A phenylalanine, flanked by prolines and a leucine, marks the site studied here on a Rap1a immunity protein domain-containing protein from Methylobacteriaceae.

Target sequence: MRRLSALAALLLLAAPPAARAQSVVDGSDAVVGPAASGTILALVGRQFRDPEARIAGLRKGRAGAVCGTVDLRNRMGTHTGPRPFVAYLAENVLGRLPEGPELRSPASPADFKAMQRAQTLYQANCTEG

Starting minibinder: NELYEEYGLDEDDPVVRRLVRAVEAGDDAEVDRVLEENPGSMELKEFLLRMYYELWLAANGLTEEEADAQ

Predicted starting complex, target first:
Amino acid sequence: MRRLSALAALLLLAAPPAARAQSVVDGSDAVVGPAASGTILALVGRQFRDPEARIAGLRKGRAGAVCGTVDLRNRMGTHTGPRPFVAYLAENVLGRLPEGPELRSPASPADFKAMQRAQTLYQANCTEG
Amino acid sequence: NELYEEYGLDEDDPVVRRLVRAVEAGDDAEVDRVLEENPGSMELKEFLLRMYYELWLAANGLTEEEADAQ
Repeated sequence: MRRLSALAALLLLAAPPAARAQSVVDGSDAVVGPAASGTILALVGRQFRDPEARIAGLRKGRAGAVCGTVDLRNRMGTHTGPRPFVAYLAENVLGRLPEGPELRSPASPADFKAMQRAQTLYQANCTEG
Repeated sequence: NELYEEYGLDEDDPVVRRLVRAVEAGDDAEVDRVLEENPGSMELKEFLLRMYYELWLAANGLTEEEADAQ
């Protein structure tokens, strides 16, 4: 009658897995639909390798663009704030806009071209009403 | 003069002149202040990235064509 009470305690100690997934944090996944938002999550995960990345402001832009923000953690685990991006899902590419010191310090011609391309595409396809 | 027009900026705009002077002086804090005071201007950020790339090219003794060949 009081047998095996330790087994019941072990079952009660089973915790659910920690939620370590990138997410769309403002419901804007509904705006672009599950296929587009799923592709964005995959691109962000592949490109930035941050399991706690936060995505917001998803919307369709011009010329097949998907626009939004991504908020990544630094090495200390602190989210550094939302940064705009433009993505082209058919091409599997995503460009995040440069901010702050990145603007002053291109690391290479390829880095400058990537930053310039992201700015140009976002301005052309994500910025107006 | 062609650079301003490329980014849709007015060379005589006080904000643009302030930004250019800050870049030329190497005054990073002033550059950051101009951007913070004009957070909705993508044109300023696009122009700024281009100006710093021009400075980077000059510092490395490269034309853009030579840099693209790297």

That phenylalanine is the target's F112. The binder has 70 residues and faces the site mainly with helix 4; residues numbered above 70 belong to the target. Every structure below, and every gain, loss or tie, is a computational estimate rather than a measurement. Each trial is compared with the baseline, the best design so far.

## Trial 1: position 42

Should we expect M to I at position 42 to leave binding intact, or change it?

Result: Change it, for the worse, in the prediction. On helix 4, M42 rests against the target's L97, Y122 and Q123. Isoleucine keeps these and adds Q119, so the contacts do not explain the loss.

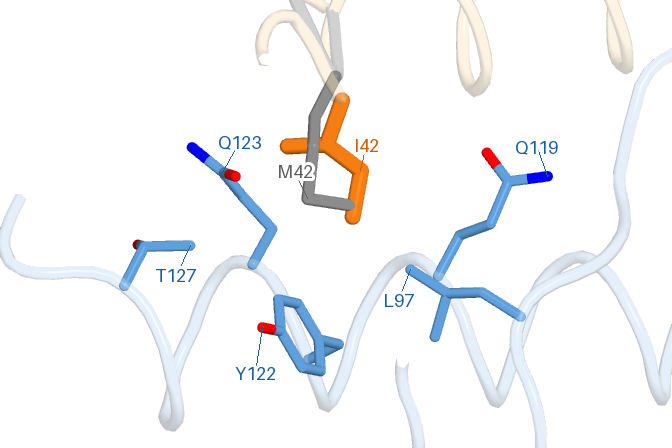
M to I at position 42 beside target L97, Q119, Y122 and Q123, with the old side chain gray, the new orange and the target blue. These views use one predicted model apiece and draw its polar contacts as dashes; some don't hold up in repeat predictions, and the text doesn't count them.

## Trial 2: position 67

Is A to D at position 67 predicted to make a stronger binder or a weaker one?

Result: A much weaker one. A67, on helix 5, touches the target's P109, whereas the variant has no reliable docking arrangement. A carboxylate probably sits poorly against that nonpolar ring.

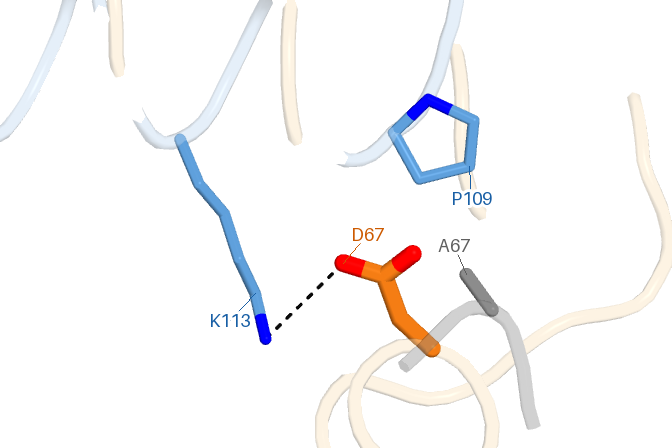
A to D at position 67, near target P109 and K113.

## Trial 3: position 46

Tighter or looser predicted binding after E to M at position 46?

Result: Tighter. Glutamate on helix 4 meets the target's Q119; methionine also reaches Q123, and the binder's M42 gains Q119. A flexible, uncharged chain plausibly lies well along these glutamines. This variant becomes the baseline.

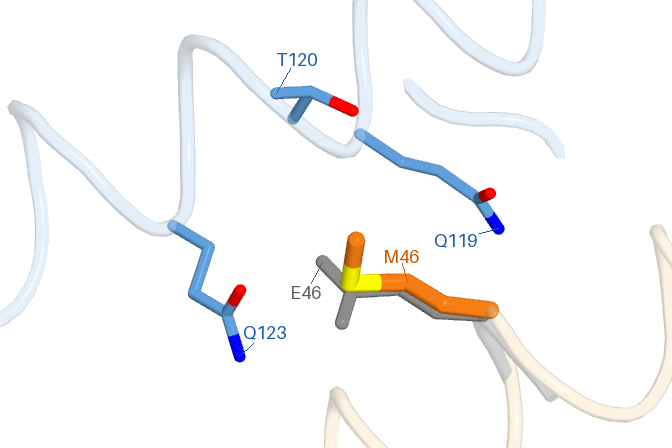
E to M at position 46, with target Q119, T120 and Q123.

## Trial 4: positions 49 and 53

True or false: L to E at position 49 with Y to Q at position 53 strengthens predicted binding?

Result: False; it gets far weaker. These helix 4 residues cover the target's L103, P109, F112 and M115 between them, and the variant yields no trustworthy placement. Polar replacements probably suit this greasy patch badly, though neither is tested alone.

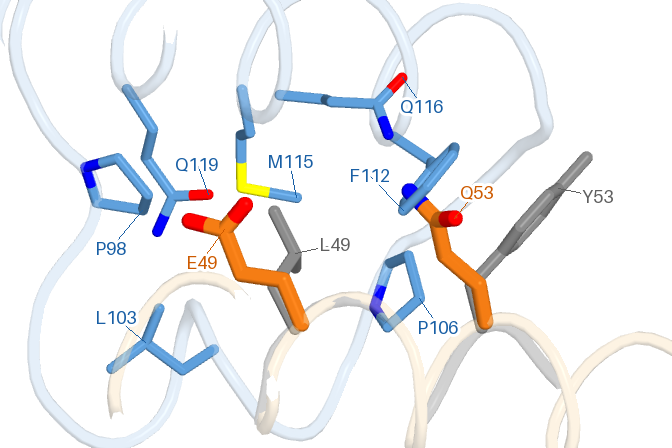
L to E at position 49 and Y to Q at position 53, laid onto the earlier pose near target L103, F112 and M115.

## Trial 5: positions 42 and 49

What would you expect from M to E at position 42 with L to Y at position 49?

Result: Expect much weaker binding. E42 loses methionine's packing and lies near the target's like-charged E99. Y49 keeps target L103, F112 and M115 but trades Q116 for P98 and P106. Repulsion, bulk or both could be responsible.

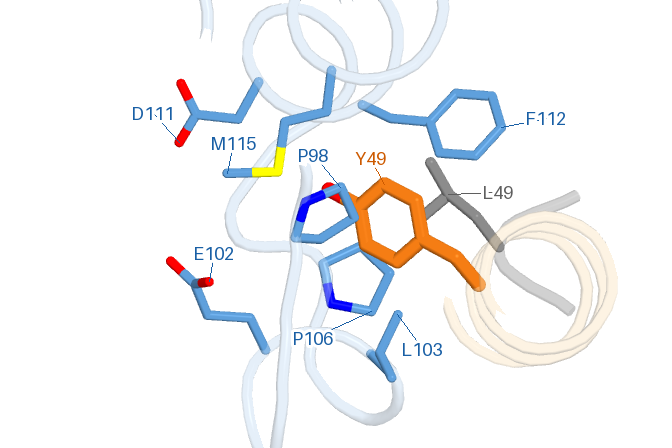
L to Y at position 49, among target P98, L103, P106, F112 and M115.

## Trial 6: positions 2 and 45

Should E to D at position 2 with K to R at position 45 leave predicted binding intact, or change it?

Result: Change it, for the better. Position 2, in a loop, stays off the target. On helix 4, lysine's contact with target L103 gives way to a backbone hydrogen bond between R45 and target Q119, while the binder's Y53 gains P106. The credit cannot be divided, and both substitutions enter the baseline.

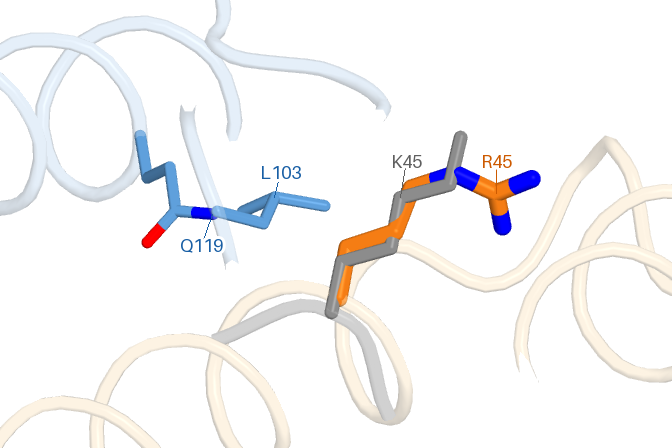
K to R at position 45, with target L103 and Q119.

## Trial 7: positions 52 and 67

Does Y to L at position 52 with A to F at position 67 give a stronger or weaker modelled binder?

Result: A far weaker one. Y52, on helix 4, spans the target's L103 and R104; leucine keeps only R104. F67 adds target K113 to P109, but the binder's Y53 loses P106 and P109. Lost coverage and crowding are both plausible causes.

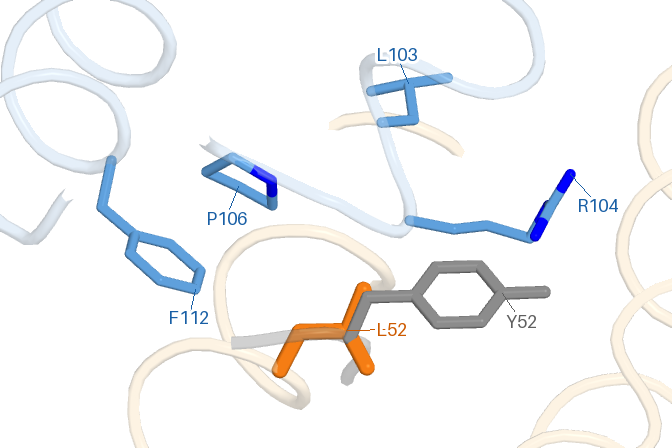
Y to L at position 52, near target L103 and R104.

## Trial 8: positions 19 and 54

Tighter or looser computed binding after L to I at position 19 and E to R at position 54?

Result: Tighter. Neither position, on helices 2 and 4 respectively, touches the target steadily before or after, so the effect is presumably indirect. The binder's M46, R50 and W56 gain target T120, F112 and P106 respectively, although E64 loses its salt bridge to K113. Both substitutions are carried forward.

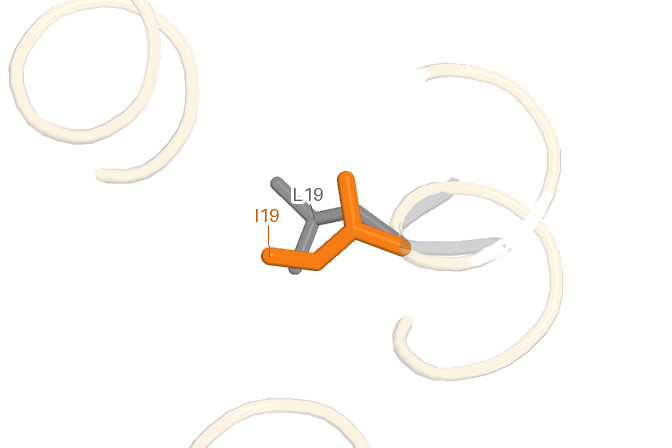
L to I at position 19, with no target residue close enough to draw.

## Trial 9: positions 46 and 67

True or false: M to T at position 46 with A to F at position 67 improves predicted binding?

Result: False; it weakens greatly. Short threonine only grazes target Q119, giving up T120 and Q123. F67 reaches target P109, F112 and K113, but the binder's Y53 again loses P109. The ring may displace its neighbour, though this pairing cannot isolate its effect.

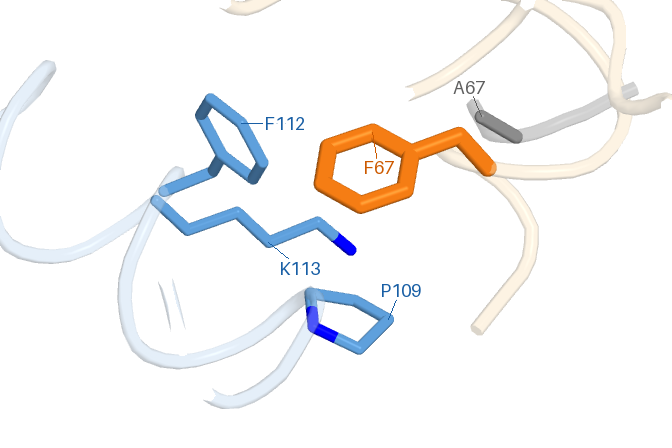
A to F at position 67 by target P109, F112 and K113, with the old binder laid onto the new pose.

## Trial 10: position 56

What would you expect from W to F at position 56?

Result: Expect roughly unchanged binding. Tryptophan, on helix 4, lies against the target's P106, S108 and P109 and hydrogen-bonds to the P106 backbone. Phenylalanine loses the bond but keeps the packing and adds A107, suggesting that an aromatic face suffices. The baseline keeps W56.

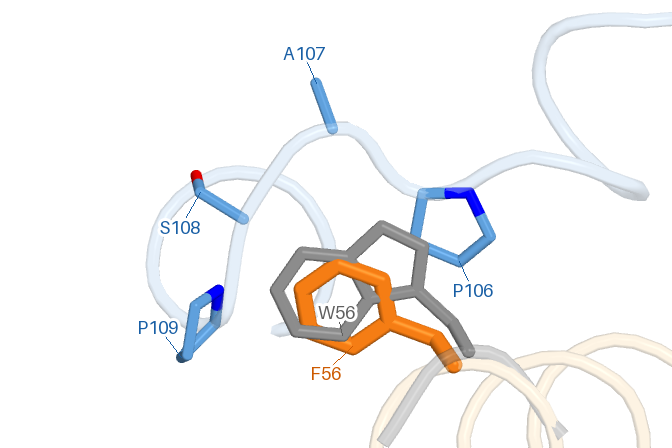
W to F at position 56, alongside target P106, A107, S108 and P109.

## Trial 11: position 42

Should we expect M to F at position 42 to preserve binding, or change it?

Result: Change it, much for the worse, in the model. The ring keeps target L97 and Q123 and swaps Q119 for Y122. The binder's E43 loses its hydrogen bond to Q123, and M46 loses T120. Together with trial 1, this suggests that methionine's slender shape matters beyond its hydrophobicity.

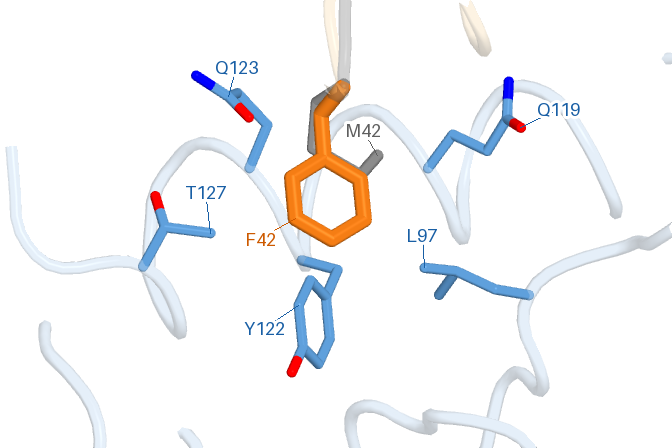
M to F at position 42, near target L97, Q119, Y122 and Q123.

## Trial 12: position 53

Is Y to E at position 53 predicted to give a stronger binder or a weaker one?

Result: Neither; it is about equivalent. Tyrosine touches the target's P109 and F112, glutamate only F112. Changes elsewhere, including a new hydrogen bond from the binder's Y52 to R104, may compensate. This tolerance points toward position 49 as the likelier trouble in trial 4. Y53 stays.

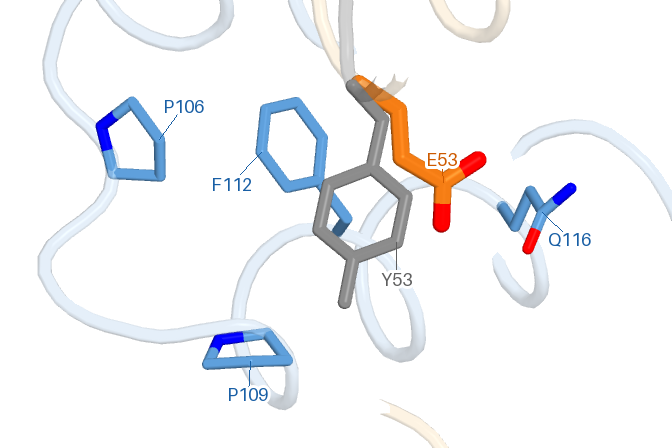
Y to E at position 53, with target P109 and F112.

## Trial 13: position 53

Tighter or looser predicted binding after Y to L at position 53?

Result: Looser. Like glutamate, leucine keeps target F112 and loses P109, and in both variants the binder's R50 leaves F112. The contacts do not clearly explain why leucine fares worse.

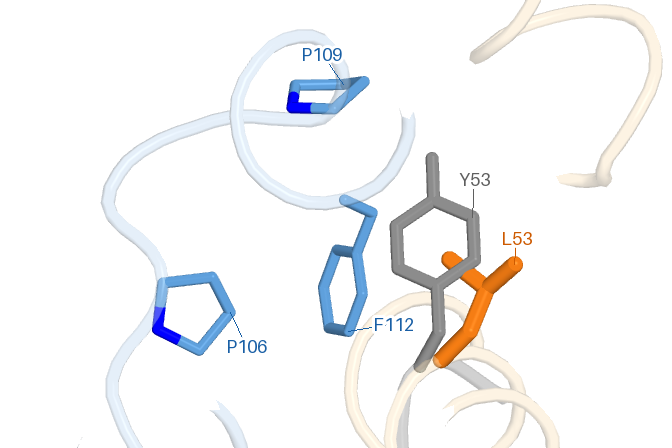
Y to L at position 53, with target P106, P109 and F112.

## Trial 14: positions 52 and 53

True or false: Y to N at position 52 with Y to F at position 53 strengthens modelled binding?

Result: False; it gets weaker. F53 preserves tyrosine's contacts. N52 keeps target R104 but exchanges packing against L103 for a hydrogen bond to its backbone, and the binder's W56 loses its bond to P106. Losing the ring at 52 is a plausible but untested cause.

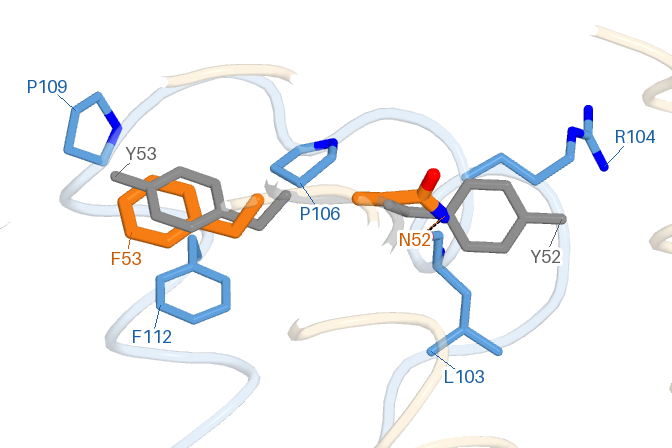
Y to N at position 52 and Y to F at position 53, near target L103, R104, P109 and F112.

## Trial 15: positions 43 and 49

What would you expect from E to H at position 43 with L to F at position 49?

Result: Expect weaker binding. Histidine, on helix 4, retains the hydrogen bond to target Q123 and also leans against it. F49 keeps leucine's partners and adds target P98, yet the binder's R45 and R50 lose Q119 and F112 respectively. The larger ring may disturb the fit, though histidine could contribute.

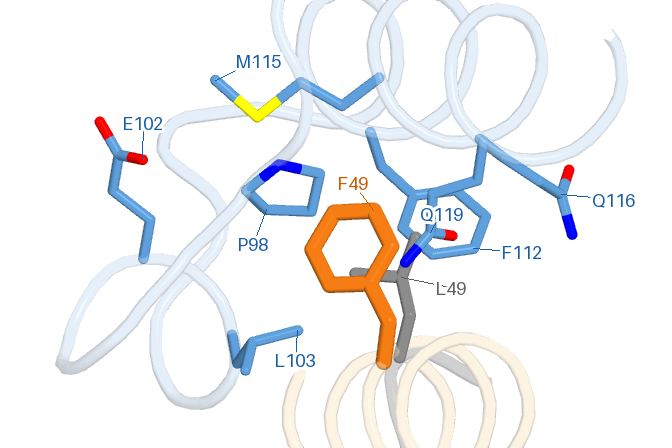
L to F at position 49, among target P98, L103, F112, M115 and Q119.

## Trial 16: positions 42 and 46

Should M to N at position 42 with M to L at position 46 leave predicted binding intact, or change it?

Result: Change it, for the worse. N42 hydrogen-bonds to target Q119 but loses L97, L46 keeps only Q119, and the binder's L49 slips off F112 and Q116. The shorter side chains seem to cover this end of the site less well.

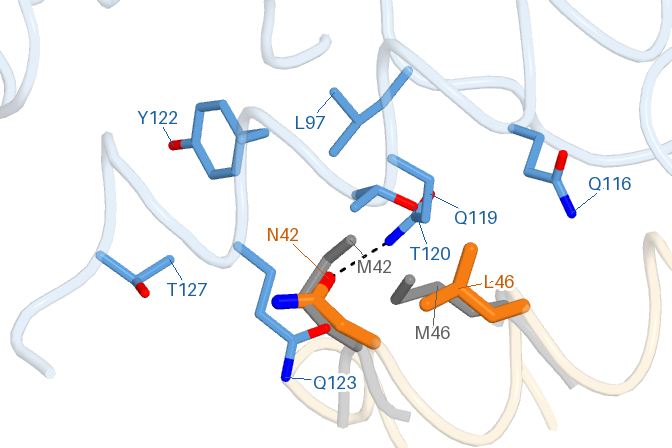
M to N at position 42 and M to L at position 46, near target L97, Q119, T120 and Q123.

## The overall best design

The best design comes from trial 8 and is predicted to bind far better than the start, with a confidently modelled interface. It carries E to D at position 2, L to I at 19, K to R at 45, E to M at 46 and E to R at 54.

Final sequence: NDLYEEYGLDEDDPVVRRIVRAVEAGDDAEVDRVLEENPGSMELRMFLLRMYYRLWLAANGLTEEEADAQ

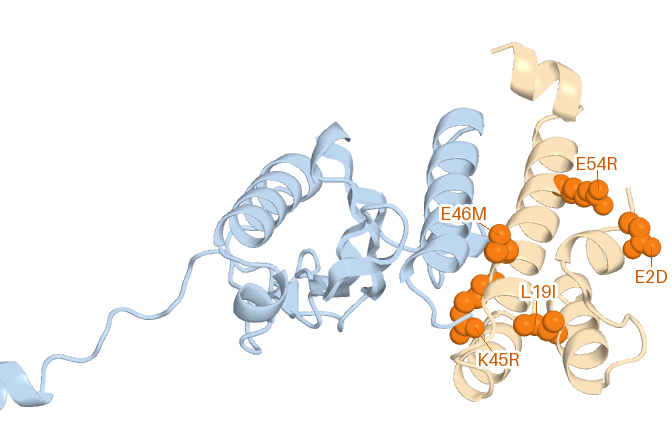
The final complex, with the target pale blue, the binder pale orange and side chains that differ from the start as orange spheres.

## What this target wants

The predictions favor a hydrophobic centre on helix 4, with leucine at 49 against the target's L103, F112 and M115, and flexible methionines at 42 and 46 along its L97, Q119, T120 and Q123. They favor tyrosine at 52 over target L103 and R104, an aromatic ring at 56 by P106 and P109, and small alanine at 67. Position 53 accepts tyrosine or glutamate better than leucine.

Around the rim, the binder's D28 and D32 pair with target R104 and D68 with K113, while E43 and R45 hydrogen-bond to Q123 and Q119. Of these, only 43 and 45 are varied, and never alone.

The predictions disfavor isoleucine or phenylalanine at 42 and aspartate at 67. With less certainty, because the substitutions come in pairs, they also disfavor polar residues at 42, charge or aromatic bulk at 49, smaller residues at 46 and 52, and a large ring at 67.